The target is a possible restriction system protein from Pararhodospirillum photometricum.

Target sequence: MPVDEAETRKRLMKMDPYAFEAHVVSFFEAEGVRAWVTKKSNDMGVDGFVDGPDGLIVIQCKRYALDNLVGAPEVQQFKGVIEENEALKGYIVTTSYFSTPAQASAAKSDRVVLVDGDELIRWHREERVTR

Starting nanobody binder, numbered sequentially along the chain: DVQLQASGGGSVQAGGSLRLSCVASQNIDDFQWMGWYRQVPGSQRERVALIPDDGTSSAGSVEGRFTISRDNAKNSIYLQMNNLKPEDSAVYYCRAKLSTLYWGQGTQVTVSS

Backbone model:
Amino acid sequence: MPVDEAETRKRLMKMDPYAFEAHVVSFFEAEGVRAWVTKKSNDMGVDGFVDGPDGLIVIQCKRYALDNLVGAPEVQQFKGVIEENEALKGYIVTTSYFSTPAQASAAKSDRVVLVDGDELIRWHREERVTR
Amino acid sequence: DVQLQASGGGSVQAGGSLRLSCVASQNIDDFQWMGWYRQVPGSQRERVALIPDDGTSSAGSVEGRFTISRDNAKNSIYLQMNNLKPEDSAVYYCRAKLSTLYWGQGTQVTVSS
């Protein structure tokens, strides 16, 4: 039931960058699971961390307009970020979509999770988002 | 080039407490995160607690018995370990993330019944 899907998308695009990152990261918080936005995000390719029960999760946010797709080079770079942090998984979360090459690149890794704008909107109706 | 110096280990009877300290060679406000890990011989290192770059302490870990905290003025993080049990015996390591991951040298914790 995507009531107000366009309005939710509009609200996400109006957030200042830190507020957007904090909003996305907050979906990962749960009892016994801490998530936070890092102050060092612009230099390291990570916007947030999740201290999950099975391991560290890294989060990168891409607040892009709908016609600006996340491409394969961005996914490839993120795989390196996951390795540098020895993370269990990494999430790329965008308000837009992933190109077909980006999806193919992510599918080659067990550790990369892609969350497009449609799924991000659905998170506002769901209680748990991790997989 | 980053050095992490852990200390505060030792022998304690079950039910006792210890406080581990880790002093960094540079301003800990620069790290994305820091934390404590522990290792029993024959096992992989286990994550005990992490502290974010904007946190001063975090909720307890290991059944709520351990609390991580930081003090930027002393360039240090701490692990307060309460109600220690023999199964907590391990070498405890400090870890930090800057551009890459760094390990400190370990400090031995031994809990006797």
């Amino acid at each position: 039931m995507p009531v107000d899907e366009a309005e939710t998308r509009k609200r996400l695009m109006k957030m200042d960058p830190y507020a957007f990152e904090a909003h996305v990261v907050s979906f990962f918080e749960a009892e016994g699971v801490r998530a936070w936005v890092t102050k060092k995000s612009n230099d390291m390719g990570v916007d947030g961390f999740v201290d999950g029960p099975d391991g560290l999760i890294v989060i990168q946010c891409k607040r892009y307009a709908l016609d600006n797709l996340v491409g394969a080079p961005e996914v490839q770079q993120f795989k390196g970020v996951i390795e540098e942090n020895e993370a269990l998984k990494g999430y790329i979360v965008t308000t837009s979509y992933f190109s077909t090459p980006a999806q193919a690149s992510a599918a080659k890794s067990d550790r990369v999770v892609l969350v497009d704008g449609d799924e991000l909107i659905r998170w506002h109706r769901e209680e748990r988002v991790t997989r | 080039d980053v050095q992490l110096q852990a200390s505060g280990g030792g022998s304690v009877q079950a039910g006792g407490s210890l406080r581990l300290s880790c002093v960094a060679s540079q301003n800990i406000d620069d790290f994305q995160w820091m934390g404590w890990y522990r290792q029993v011989p024959g096992s992989q290192r286990e994550r005990v607690a992490l502290i974010p770059d904007d946190g001063t302490s975090s909720a307890g870990s290991v059944e709520g018995r351990f609390t991580i905290s930081r003090d930027n003025a002393k360039n240090s993080i701490y692990l307060q370990m309460n109600n220690l049990k023999p199964e907590d015996s391990a070498v405890y390591y400090c870890r930090a993330k800057l551009s890459t991951l760094y390990w400190g040298q370990g400090t031995q914790v031994t809990v006797s019944s």

All structures and binding effects described here are computed rather than measured.

## Q32D/K97Y

Q32D/K97Y on the binder leaves predicted binding level with the starting design, which is retained. The pose shifts: in CDR1, D32 trades packing on target M44 and F49 for contacts with T38 and K39, while in CDR3, Y97 moves from target N85 to F49. These exchanges may offset one another.

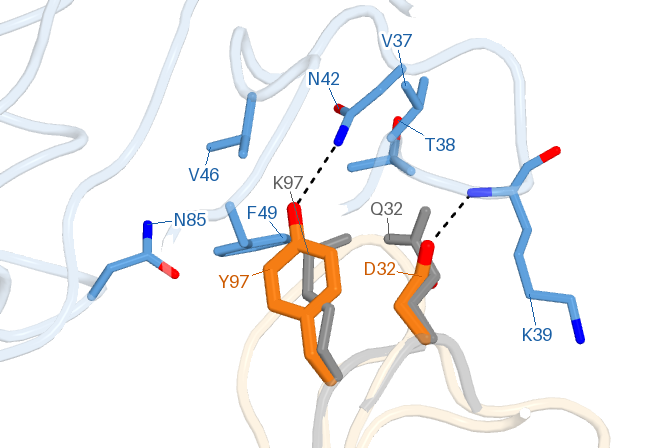
Q32D/K97Y near target T38, K39 and F49, with the old binder overlaid on the new pose, old side chains gray, new ones orange and target residues blue. Only one of the repeated predictions is pictured each time, with dashes for its possible hydrogen bonds; only those that persist from model to model count as bonds in the text.

## D53F/G55L/L101A

The D53F/G55L/L101A variant is predicted to bind less tightly and is dropped. No reliable pose emerges. Possible causes include removing the CDR2 aspartate that hydrogen-bonds to target T38 and K39, and shortening the CDR3 leucine that rests against target N85 and E86.

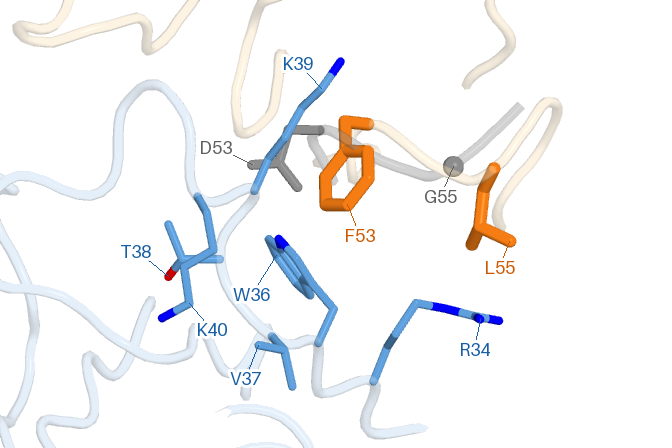
D53F/G55L beside target R34, T38 and K39.

## D29S

For D29S, predicted affinity holds steady, and the starting design stays. The CDR1 aspartate forms a salt bridge with target K39 and a backbone hydrogen bond to K40, whereas serine only grazes K40. The charge pair therefore seems dispensable.

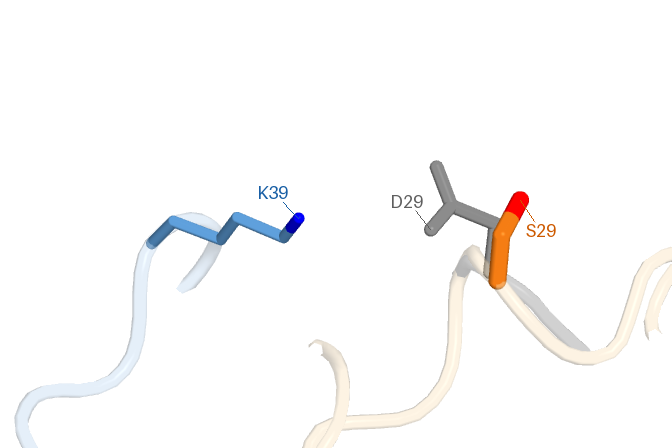
D29S beside target K39.

## Q32D/P52G/K97Y

Q32D/P52G/K97Y registers a large fall in predicted affinity and is discarded. Its placement is uncertain. Since Q32D/K97Y is neutral, the added glycine is implicated: it removes CDR2 packing against target R34 and W36 and may loosen the loop.

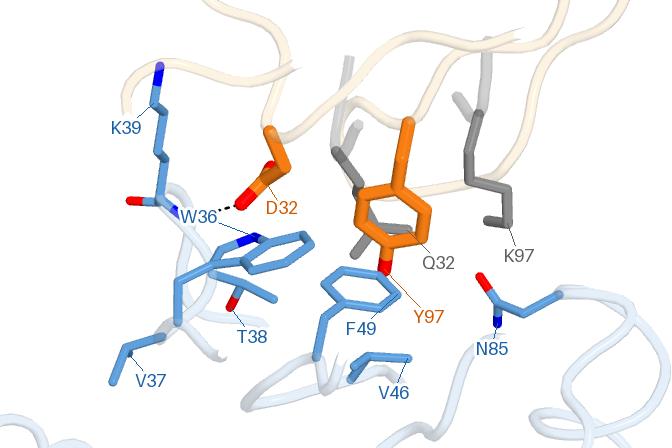
Q32D/K97Y in this variant, near target W36, K39 and F49.

## P52N

With P52N, predicted binding gets better, making this the best design so far. Asparagine keeps the proline's packing on target W36 and hydrogen-bonds to R34, a natural partner for an amide oxygen. The pose also shifts, giving CDR1 new backbone hydrogen bonds to target W36 and K39 that may share in the gain.

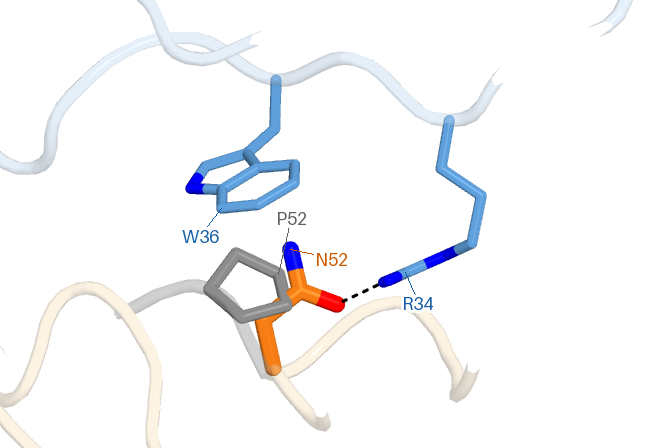
P52N beside target R34 and W36.

## Q32D

Q32D leaves computed binding flat against the best design so far and is not adopted. Aspartate still hydrogen-bonds to target W36 and the K39 backbone, but packs less extensively, and binder K97 loses its salt bridge to target D43. Either polar residue appears adequate here.

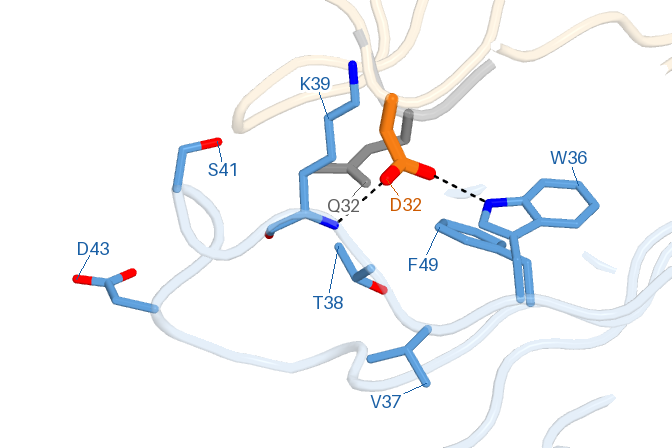
Q32D among target W36, T38, K39 and F49.

## L50Y/R95Y

The L50Y/R95Y variant is expected to bind far less tightly and is set aside. It has no dependable pose. Tyrosine may be too bulky where CDR2 L50 meets target W36, and it cannot reproduce the salt bridge from CDR3 R95 to target E86. Either change could be responsible.

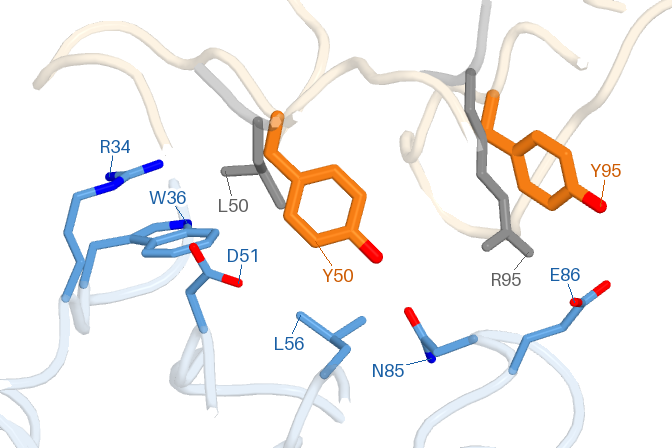
L50Y/R95Y near target W36 and E86.

## Q32D/W33F/L101M

For Q32D/W33F/L101M, predicted affinity improves, and all three mutations carry forward. D32 hydrogen-bonds to target W36 and K39. The smaller F33 ring keeps its aromatic packing on target W36 and F49 but leaves L56, while M101 keeps target N85 but leaves E86. Binder R95 switches from target E86 to the N85 backbone.

Q32D alone is neutral, which points to the other mutations or their combination, although the contacts offer no clear explanation.

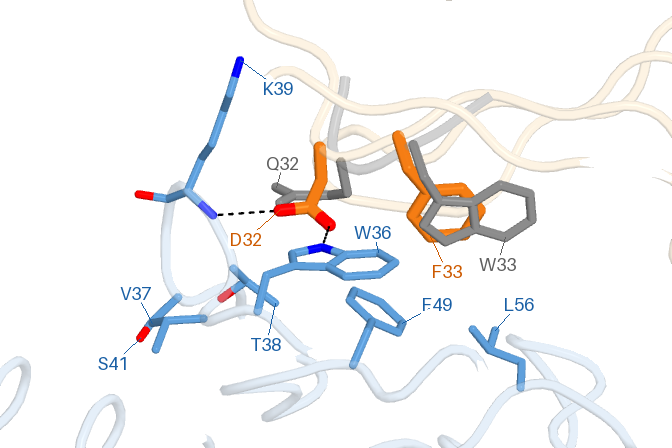
Q32D/W33F against target W36, K39, F49 and L56.

## K97R/S99R

K97R/S99R registers a rise in predicted affinity and becomes the best design so far. Where K97 only packs on target F49, R97 also meets V46, forms a salt bridge with D43, and hydrogen-bonds to the D43 backbone and N85. Its broad guanidinium group suits these scattered polar partners. R99 merely brushes target D43 and M44, so R97 is the likelier contributor, though neither is tested alone.

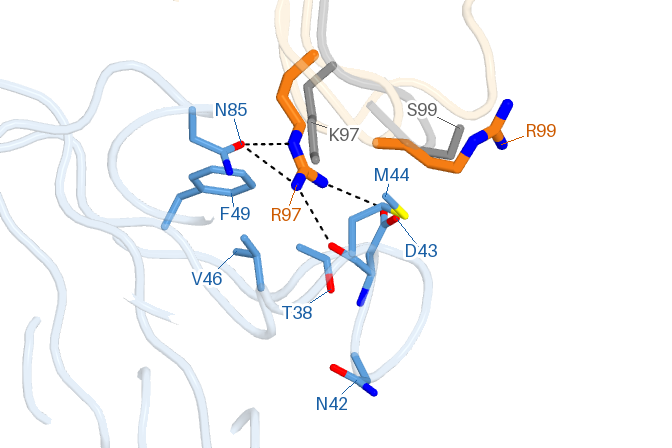
K97R/S99R near target D43, V46, F49 and N85.

## N52I/R97I/R99M

With N52I/R97I/R99M, predicted binding gets much worse, and the variant is dropped. No convincing pose is found. Hydrophobic side chains cannot supply the hydrogen bond from N52 to target R34 or the polar links from R97 to target D43 and N85, which plausibly explains the loss.

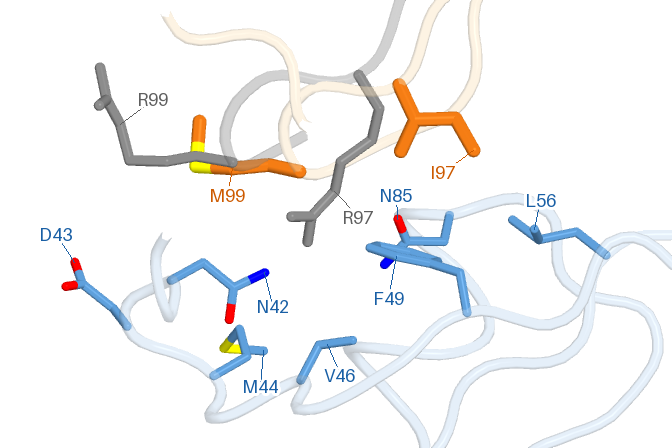
R97I/R99M near target D43, F49 and N85.

## D29W/D30Y/M101Y

D29W/D30Y/M101Y sends computed binding sharply down and is not kept. Large aromatics replace two CDR1 aspartates near target K39 and the flexible methionine against target N85. Crowding or lost negative charge may be responsible, but without a settled pose the cause remains open.

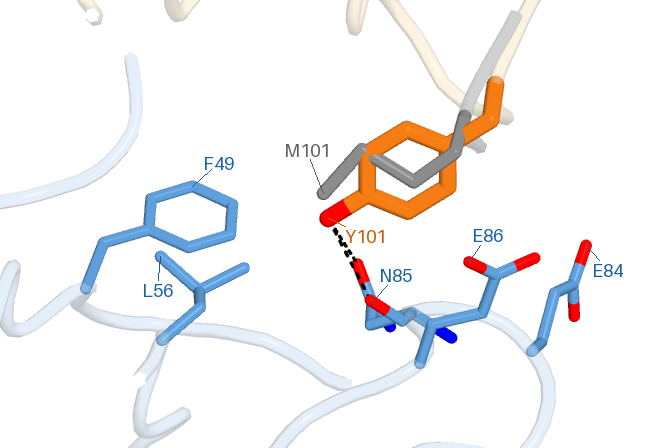
M101Y near target E84, N85 and E86.

## F31I/T56Y

The F31I/T56Y variant is predicted to bind much less tightly and is discarded. Both positions, in CDR1 and CDR2, scarcely meet the target before or after mutation. The effect may be indirect, since binder D32 loses its backbone hydrogen bond to target W36, and binder R97 loses target V46 and the D43 backbone.

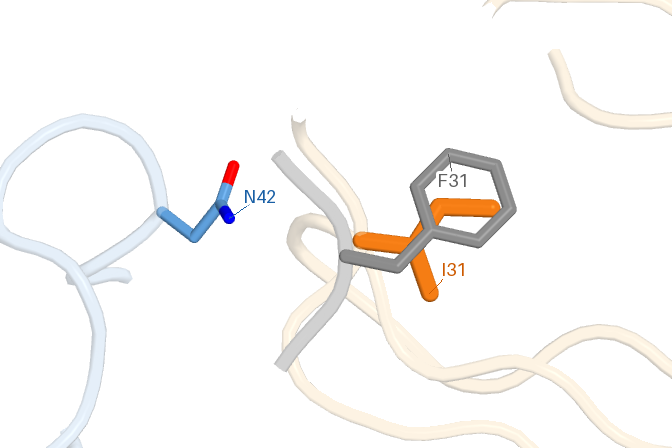
F31I near target N42.

## D29N

For D29N, predicted affinity is essentially unchanged, so D29 stays. Both residues reach target K39 through a backbone hydrogen bond, which needs no side-chain charge.

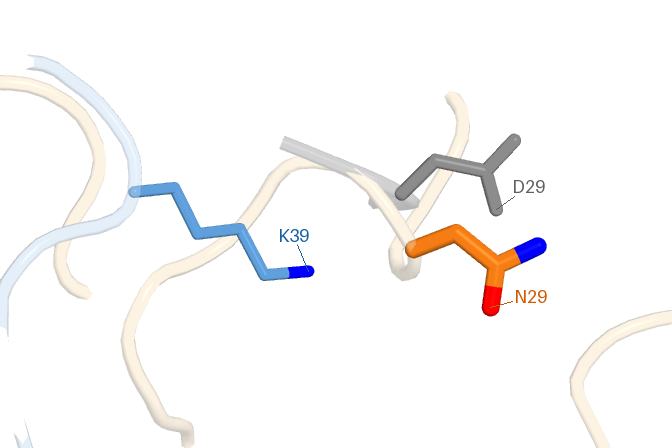
D29N beside target K39.

## D32Q/F33I/D53W

D32Q/F33I/D53W shows a steep drop in predicted affinity and is rejected. Its pose is unresolved. Glutamine is tolerated at 32 in earlier designs, so suspicion falls on losing the F33 ring against target W36, F49 and L56, or the D53 salt bridge to target K39.

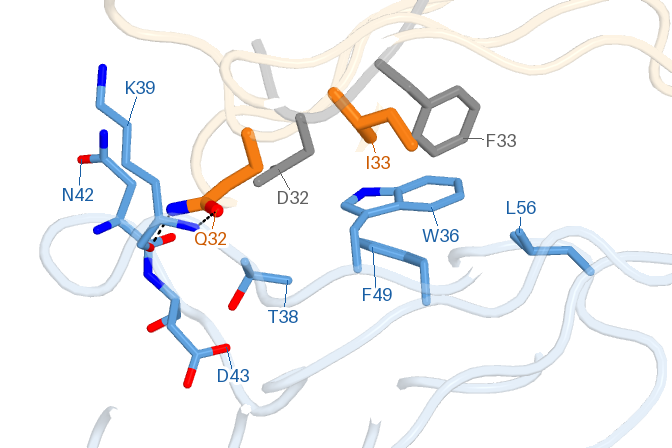
D32Q/F33I among target W36, K39, F49 and L56.

## N52D

With N52D, predicted binding gets far worse, and asparagine is retained. The hydrogen bond to target R34 becomes a salt bridge, and binder D30 gains another with target K40. However, binder R97 loses target V46 and the D43 backbone. The new charge may be costly to desolvate or may disturb the wider fit, so an added salt bridge need not help.

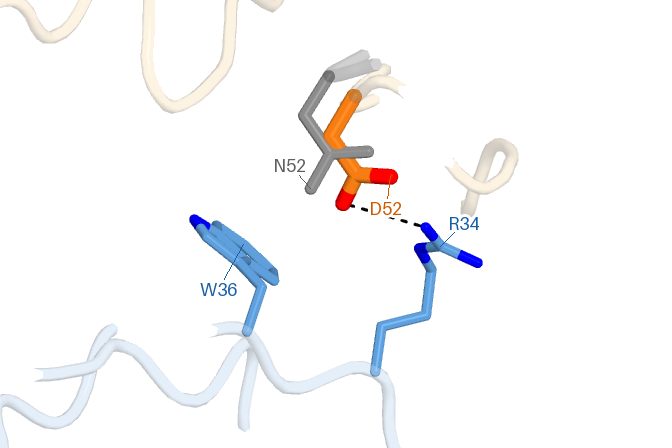
N52D beside target R34 and W36.

## L98Y

L98Y raises computed binding over the best design so far and is carried forward. Neither side chain makes a lasting target contact, so contacts do not explain the gain. Tyrosine might steady the CDR3 loop next to R97.

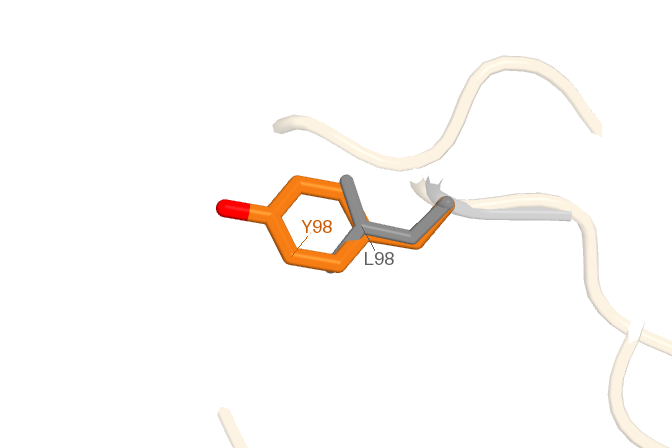
L98Y, with no target residue close enough to be drawn.

## D29S revisited

The D29S variant is expected to bind about as tightly as the best design so far and is not adopted. Serine preserves the backbone hydrogen bond to target K39, again suggesting that this position needs no charge.

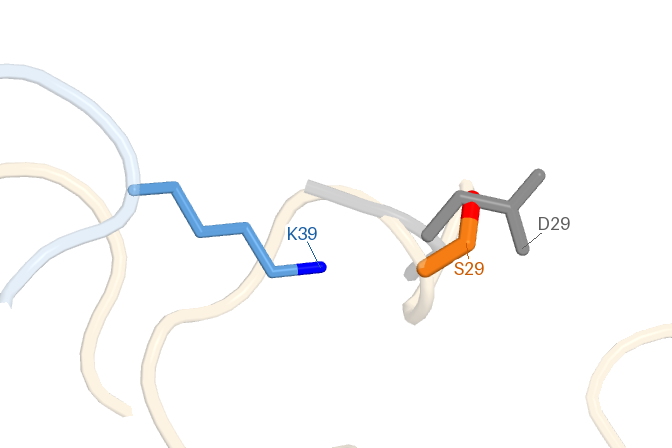
D29S near target K39.

## D32W

For D32W, predicted affinity declines steeply, and D32 stays. No credible pose is obtained. Aspartate fits against target T38 and F49 and hydrogen-bonds to the K39 backbone, despite the like charge of nearby target D43. Since glutamine is also tolerated in earlier designs, tryptophan is probably too large.

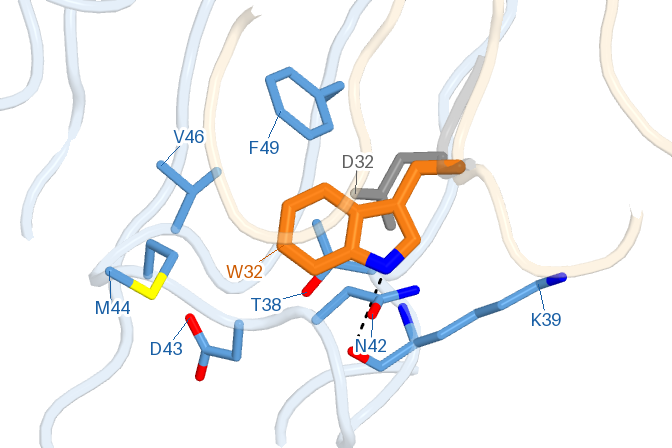
D32W near target T38, K39, D43 and F49.

## The resulting design

The best design overall carries Q32D/W33F/P52N/K97R/L98Y/S99R/L101M. It is predicted to bind far better than the starting design, with a confidently modelled interface.

Final sequence: DVQLQASGGGSVQAGGSLRLSCVASQNIDDFDFMGWYRQVPGSQRERVALINDDGTSSAGSVEGRFTISRDNAKNSIYLQMNNLKPEDSAVYYCRARYRTMYWGQGTQVTVSS

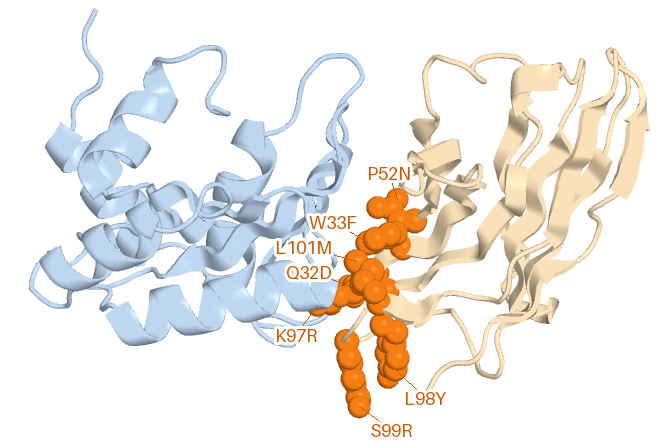
The final complex, with the target pale blue, the binder pale orange and the mutated side chains as orange spheres.

The predictions favor a binder with an aromatic ring at 33 against target W36, F49 and L56, flanked by polar contacts. They favor a modest polar side chain at 32 beside target T38 and K39, neutral asparagine at 52 for target R34, and arginine at 97 spanning target D43, V46, F49 and N85.

Supporting contacts, none tested alone, join binder D53 to target K39, binder R47, L50 and S57 to target D51, binder R95 and M101 to target N85, and binder W103 to target E86. Tyrosine is preferred to leucine at 98, while 29 accepts aspartate, asparagine or serine.

The predictions disfavor tryptophan at 32 and aspartate or glycine at 52. With less certainty, because the mutations occur in groups, they also discourage hydrophobic replacements at 52, 53, 95 and 97, and added aromatic bulk around the edge of the interface.